# A helical minibinder against a nucleotidyl transferase domain

The binder covered a largely nonpolar surface, edged with charged side chains, on a polymerase nucleotidyl transferase domain-containing protein from the Terrabacteria group.

Target sequence: MLAVAEIADGVKEVAADYPVERIELFGSYAQNRATDNSDVDLLVEFTSLAVSLLTLSSLRRNLENRLGVSVDLVHLPLPEGSFLDVGETVMLYER

Starting binder, 64 residues: QITKDELEDIAYDMFKIEVNIVLRLRAESHDDDGDDEVVERIYDSYLKYYQEKFDMTLEMMDDD

On the target, a helix supplied Leu53, Leu54, Leu56, Ser57 and Arg60, while strands supplied Asp41 and Asp72 through His75. Loops added Phe26, Leu49 through Ser52, and much of the stretch from Leu78 to Val86. The binder laid two helices across this site.

All structures and changes in binding described here came from computation, and none was measured. Each mutant was made from, and compared with, the baseline, the best design up to that point.

## 1. Positions 13, 21 and 56

The first mutant had glutamate in place of Asp13, valine in place of Ile21 and leucine in place of Met56. Asp13 had no steady partner, Ile21 lay against target Asp72 and Val74, and Met56 against target Ala50.

Computed binding went up, and all three substitutions entered the baseline. Glu13 formed a salt bridge with target Arg60, probably through its longer reach. Val21 added target Phe26 to its neighbours, and Leu56 stayed on Ala50. No single substitution could be credited.

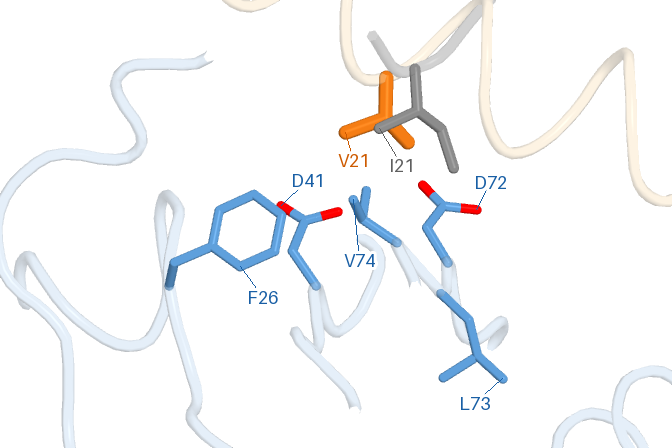
Valine (orange) in place of Ile21 (gray), with target Phe26, Asp72 and Val74 among the blue residues. Throughout, dashed lines are the polar contacts of just the one model drawn; the discussion ignores those that don't recur across predictions.

## 2. Positions 18, 22 and 49

Isoleucine was put in place of both Glu18 and Val22, and arginine in place of Tyr49. Glu18 and Tyr49 had hydrogen-bonded to target His75 from different helices, and Val22 had touched target Leu84.

Predicted binding was far weaker, and the binder could not be placed reliably. Replacing two partners of His75 at once was a plausible cause.

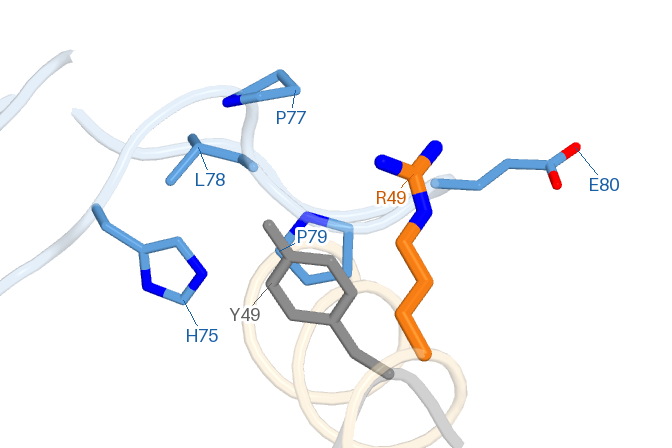
Arginine in place of Tyr49, overlaid on the baseline pose near target His75, Pro77 and Pro79.

## 3. Positions 18 and 56

This mutant carried glutamine in place of Glu18 and isoleucine in place of Leu56. Glu18 had hydrogen-bonded to both the backbone and side chain of target His75, while Leu56 had rested on target Ala50.

It was predicted to bind much more weakly. Gln18 left His75 for the backbone of target Leu73, and Ile56 only grazed Ala50. A carboxylate has two accepting oxygens and an amide only one, which may explain the switch, although Ile56 could have shared the cost.

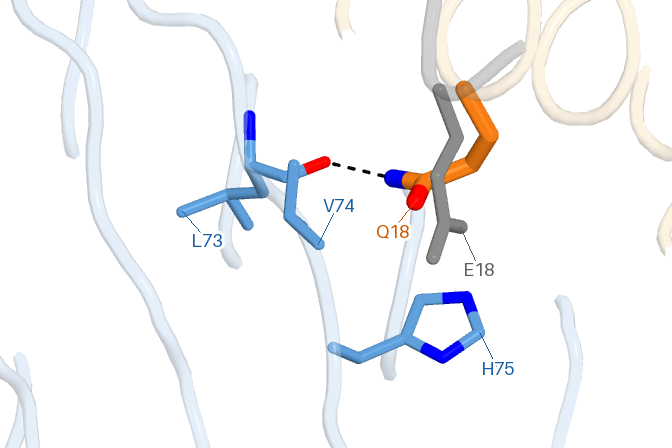
Glutamine in place of Glu18, beside target Leu73, Val74 and His75.

## 4. Positions 17 and 46

Tyrosine stood in place of Ile17, which had touched target Arg60 and Asp72, and phenylalanine in place of Tyr46, which had lain on target Pro79.

Computed binding went down sharply. Phe46 kept Pro79, while Tyr17 gave up Asp72 and hydrogen-bonded to the backbone of target Val71. Binder Val21 and Leu25 also lost contacts, suggesting that the bulky ring had shifted the first helix.

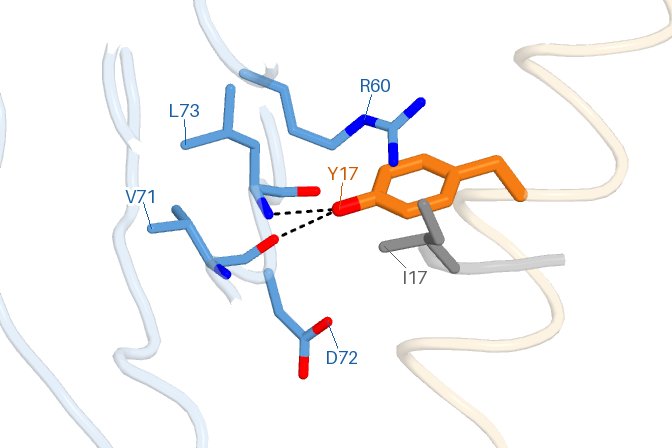
Tyrosine in place of Ile17, with target Arg60, Val71 and Asp72.

## 5. Position 14

The only substitution was leucine in place of Met14, a first-helix residue that had met Leu56, Ser57 and Arg60 on the target helix.

It was expected to enhance affinity and was carried forward. Leu14 kept the first two partners and released Arg60. Further away, binder Arg41 and Ile42 engaged target Glu80, while binder Tyr49 lost its hydrogen bonds to the target. Less flexible than methionine, leucine may have filled this spot at a smaller cost in lost motion.

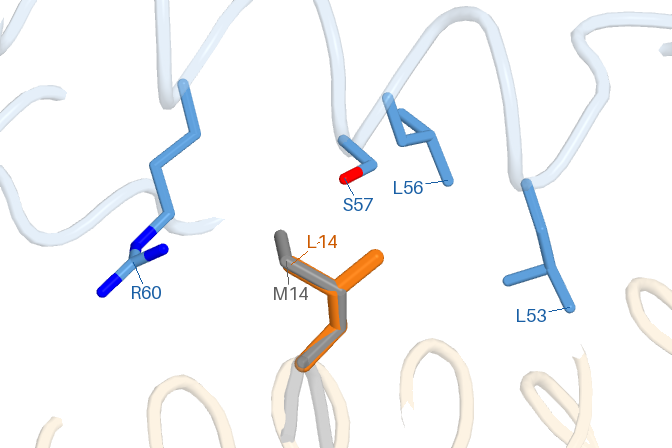
Leucine in place of Met14, facing target Leu53, Leu56, Ser57 and Arg60.

## 6. Position 41

Asparagine was tried in place of Arg41, which had reached from the second helix to form a salt bridge with target Glu80.

Predicted binding became far weaker, with no dependable arrangement of the complex. A short, neutral amide cannot make that ion pair, so the result suggested that the bridge helped secure the target loop.

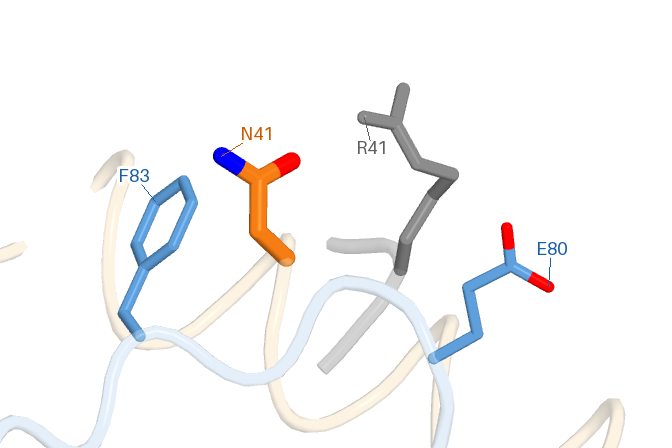
Asparagine in place of Arg41, near target Glu80 and Phe83.

## 7. Position 54

Tyrosine in place of Phe54 added a hydroxyl to a second-helix ring that had pressed against target Leu53.

The mutant was predicted to bind more weakly. The ring still met Leu53, but binder Arg41 lost its salt bridge, while binder Glu28 gained one to target Arg33. The hydroxyl may have suited its nonpolar surroundings poorly, though the local contacts offered no clear explanation.

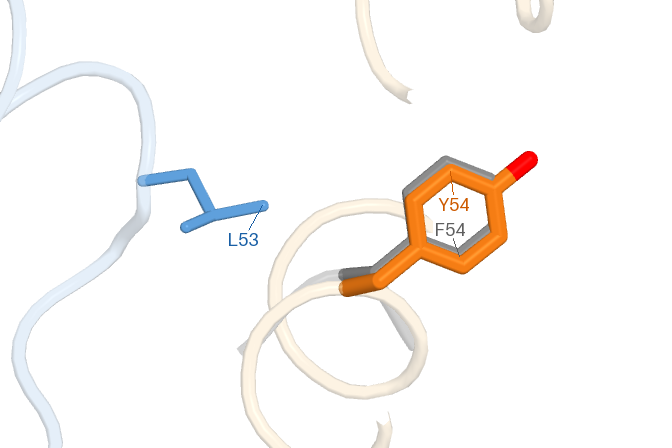
Tyrosine in place of Phe54, next to target Leu53.

## 8. Positions 11 and 53

Glutamate went in place of Ala11 and leucine in place of Lys53. Both old residues had touched target Leu53, and the lysine had hydrogen-bonded to the backbone of target Leu49 and Val51.

The pair was expected to reduce affinity greatly, and the binder's position became uncertain. Leucine's side chain cannot donate those bonds, and glutamate brought bulk and charge to a hydrophobic patch. Either could have been responsible.

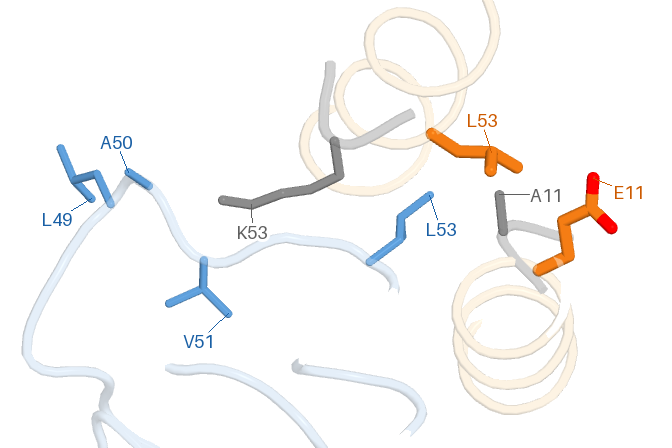
Leucine in place of Lys53 and glutamate in place of Ala11, overlaid on the baseline pose by target Leu49, Val51 and Leu53.

## 9. Positions 7, 38 and 53

This mutant combined valine in place of Leu7, isoleucine in place of Val38 and glycine in place of Lys53. Leu7 had touched target Leu53, Val38 had met target Phe83, and Lys53 had held the loop preceding the target helix.

Computed binding fell steeply. All three new residues made only glancing contact. Glycine removed the lysine's hydrogen bonds and may have loosened the helix, but its effect was not isolated.

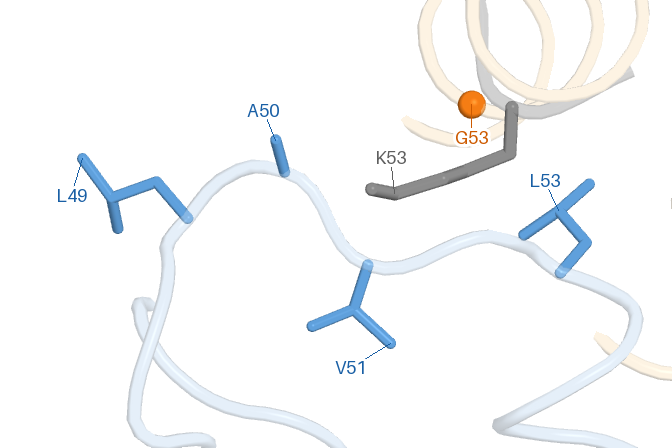
Glycine in place of Lys53, with target Leu49, Val51 and Leu53.

## 10. Positions 25 and 50

Isoleucine in place of Leu25 was paired with asparagine in place of Tyr50. Leu25 had nestled against target Phe26 and Val86, and Tyr50 against target Leu53.

Much weaker binding was predicted, and no trustworthy structure of the complex emerged. Altered branching and the loss of an aromatic ring may have disturbed two separate hydrophobic patches.

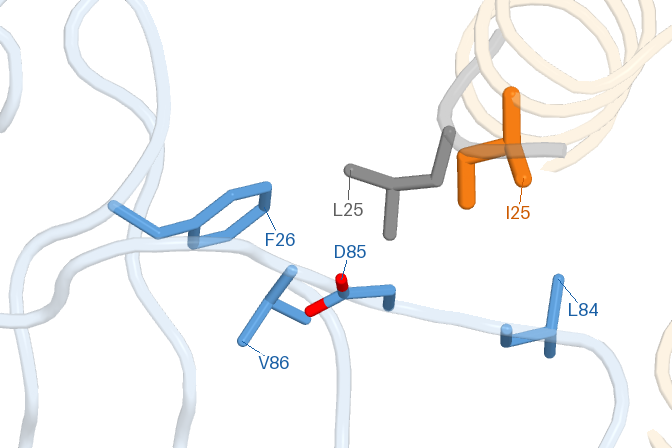
Isoleucine in place of Leu25, overlaid on the baseline pose near target Phe26, Leu84 and Val86.

## 11. Positions 18 and 24

The first helix received asparagine in place of Glu18, the partner of target His75, and isoleucine in place of Arg24, which had paired with target Asp41.

Computed binding dropped a long way, leaving the new contacts undetermined. Asparagine, like glutamine and isoleucine before it, lacked the carboxylate. That pattern implicated position 18, although each mutant had other changes, here the removal of a salt bridge.

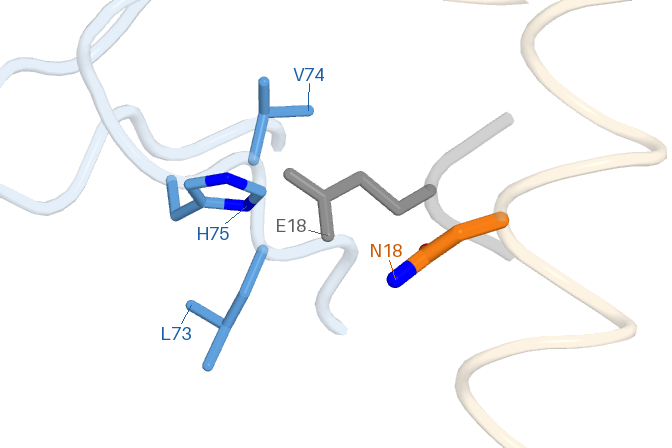
Asparagine in place of Glu18, overlaid on the baseline pose beside target Leu73, Val74 and His75.

## 12. Positions 45 and 64

Alanine was put in place of Ser45, which had only brushed target Pro79, and glutamine in place of the terminal Asp64, which had no lasting target contact.

The mutant was predicted to bind more tightly and became the baseline. Ala45 settled against Pro79, while Gln64 remained free. Alanine's nonpolar methyl and preference for helices offered a likely reason, but removing a negative charge from an acidic binder could also have mattered.

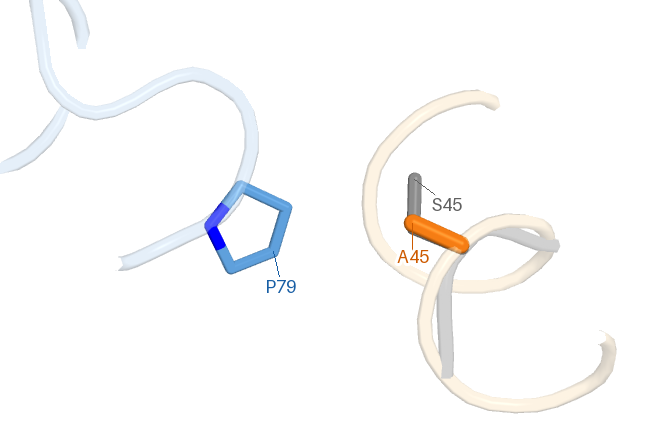
Alanine in place of Ser45, beside target Pro79.

## 13. Position 60

Glutamine stood in place of Met60, which had lightly touched target Ala50 and Ser52 from late in the second helix.

Predicted binding was weaker. Gln60 hydrogen-bonded to the backbone of Ala50, but binder Arg41 and Ile42 lost target Glu80. A peripheral hydrogen bond, competing with water, probably could not repay that loss.

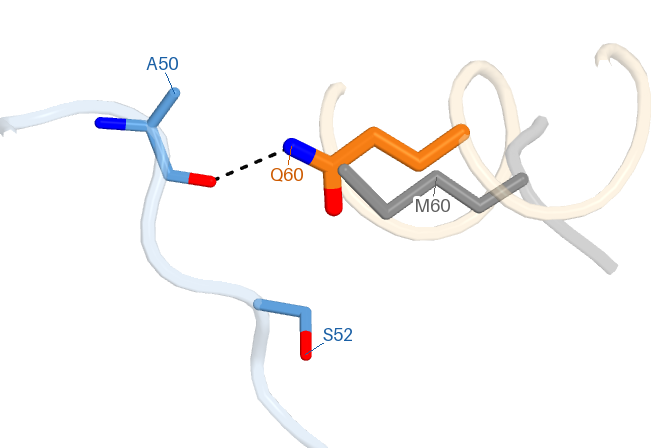
Glutamine in place of Met60, with target Ala50 and Ser52.

## 14. Positions 7 and 49

The substitutions were tyrosine in place of Leu7, a neighbour of target Leu53, and leucine in place of Tyr49, which had leaned on target His75.

Together they were expected to reduce affinity markedly. Tyr7 reached both Leu53 and Leu54 of the target, while binder Leu49 met target Pro79 instead of His75. Binder Ala11 lost Leu53, hinting at crowding by Tyr7, and the missing ring beside His75 may have added to the penalty.

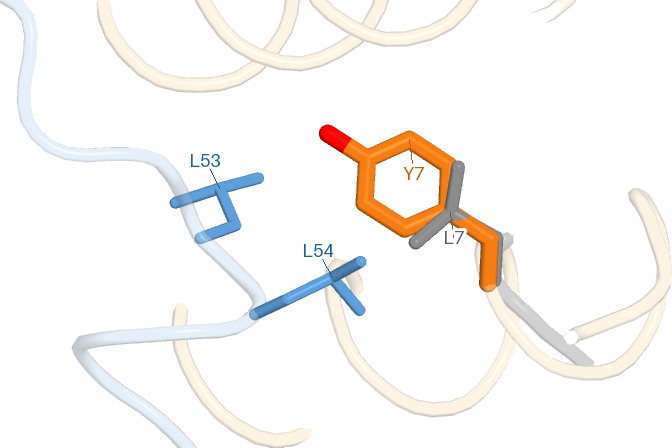
Tyrosine in place of Leu7, facing target Leu53 and Leu54.

## 15. Positions 10, 13 and 26

This mutant had histidine in place of Ile10, methionine in place of Glu13 and isoleucine in place of Arg26. Glu13 had paired with target Arg60. Ile10 had skimmed the target helix, and Arg26 had grazed target Phe83 and Leu84.

Computed binding went down heavily, with no convincing placement of the binder. Losing the salt bridge and setting a polar ring near the target's leucines were both possible causes.

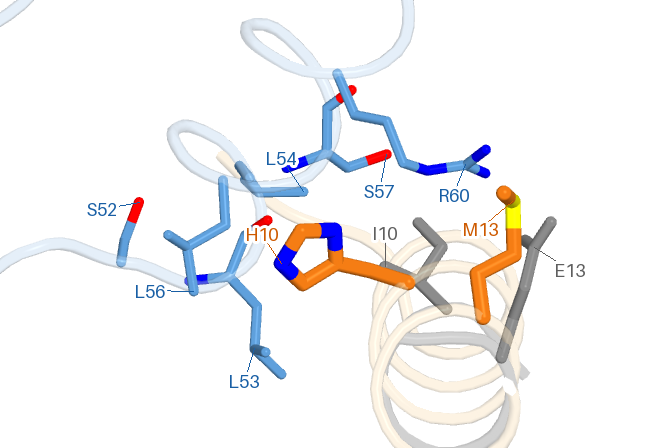
Histidine in place of Ile10 and methionine in place of Glu13, overlaid on the baseline pose along target Leu53, Leu54, Ser57 and Arg60.

## 16. Position 29

Lysine was introduced in place of Ser29, a first-helix residue in marginal contact with target Asp85.

The substitution was expected to reduce affinity. Lys29 lay against Asp85 without forming a salt bridge. Binder Tyr49 regained hydrogen bonds, but binder Val22 and Val38 lost target Val74 and Phe83, respectively, perhaps an unfavorable trade.

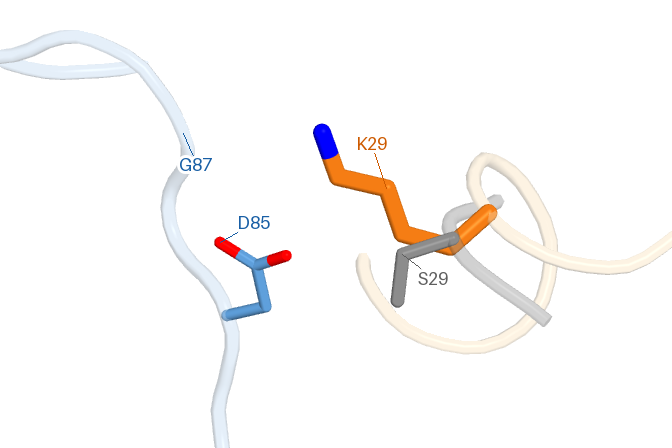
Lysine in place of Ser29, near target Asp85 and Gly87.

## The resulting design

Mutant 12 was the best overall, with a confidently modelled interface and predicted binding far stronger than at the start. Its substitutions were Glu13, Leu14, Val21, Ala45, Leu56 and Gln64.

Final sequence: QITKDELEDIAYELFKIEVNVVLRLRAESHDDDGDDEVVERIYDAYLKYYQEKFDLTLEMMDDQ

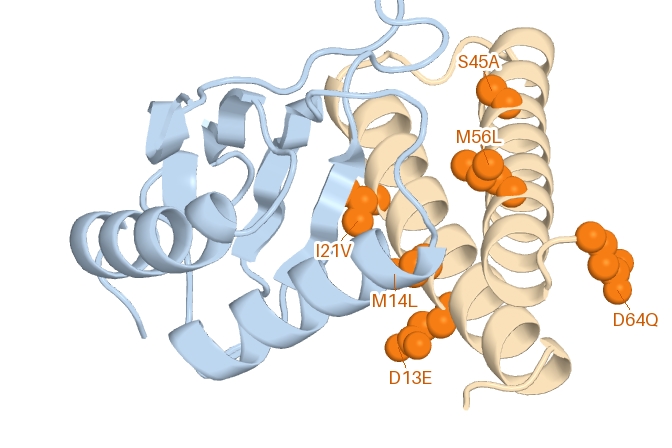
The final complex, with the target pale blue, the binder pale orange and the substituted side chains as orange spheres.

## What the target asked of a binder

The predictions favored compact nonpolar side chains on the binder's first helix: leucine at 14 against the target helix, and Val21, Val22 and Leu25 over the patch around target Phe26 and Val74. Binder Leu7, Ala11, Tyr50 and Phe54 enclosed target Leu53, while Ala45 and Tyr46 covered target Pro79.

They also favored keeping well-matched polar partners: glutamate at 18 and tyrosine at 49 for target His75, lysine at 53 for the target's loop backbone, glutamate at 13 for target Arg60, and arginines at 24 and 41 for target Asp41 and Glu80. Among all these positions, only 14, 41 and 54 were tested alone, so the other preferences were less certain.

The predictions disfavored mutants that removed those partners, put larger rings at 7 or 17, or brought polar groups near target Leu53. An added contact at the rim, as at 29 or 60, was not enough when established contacts slipped elsewhere.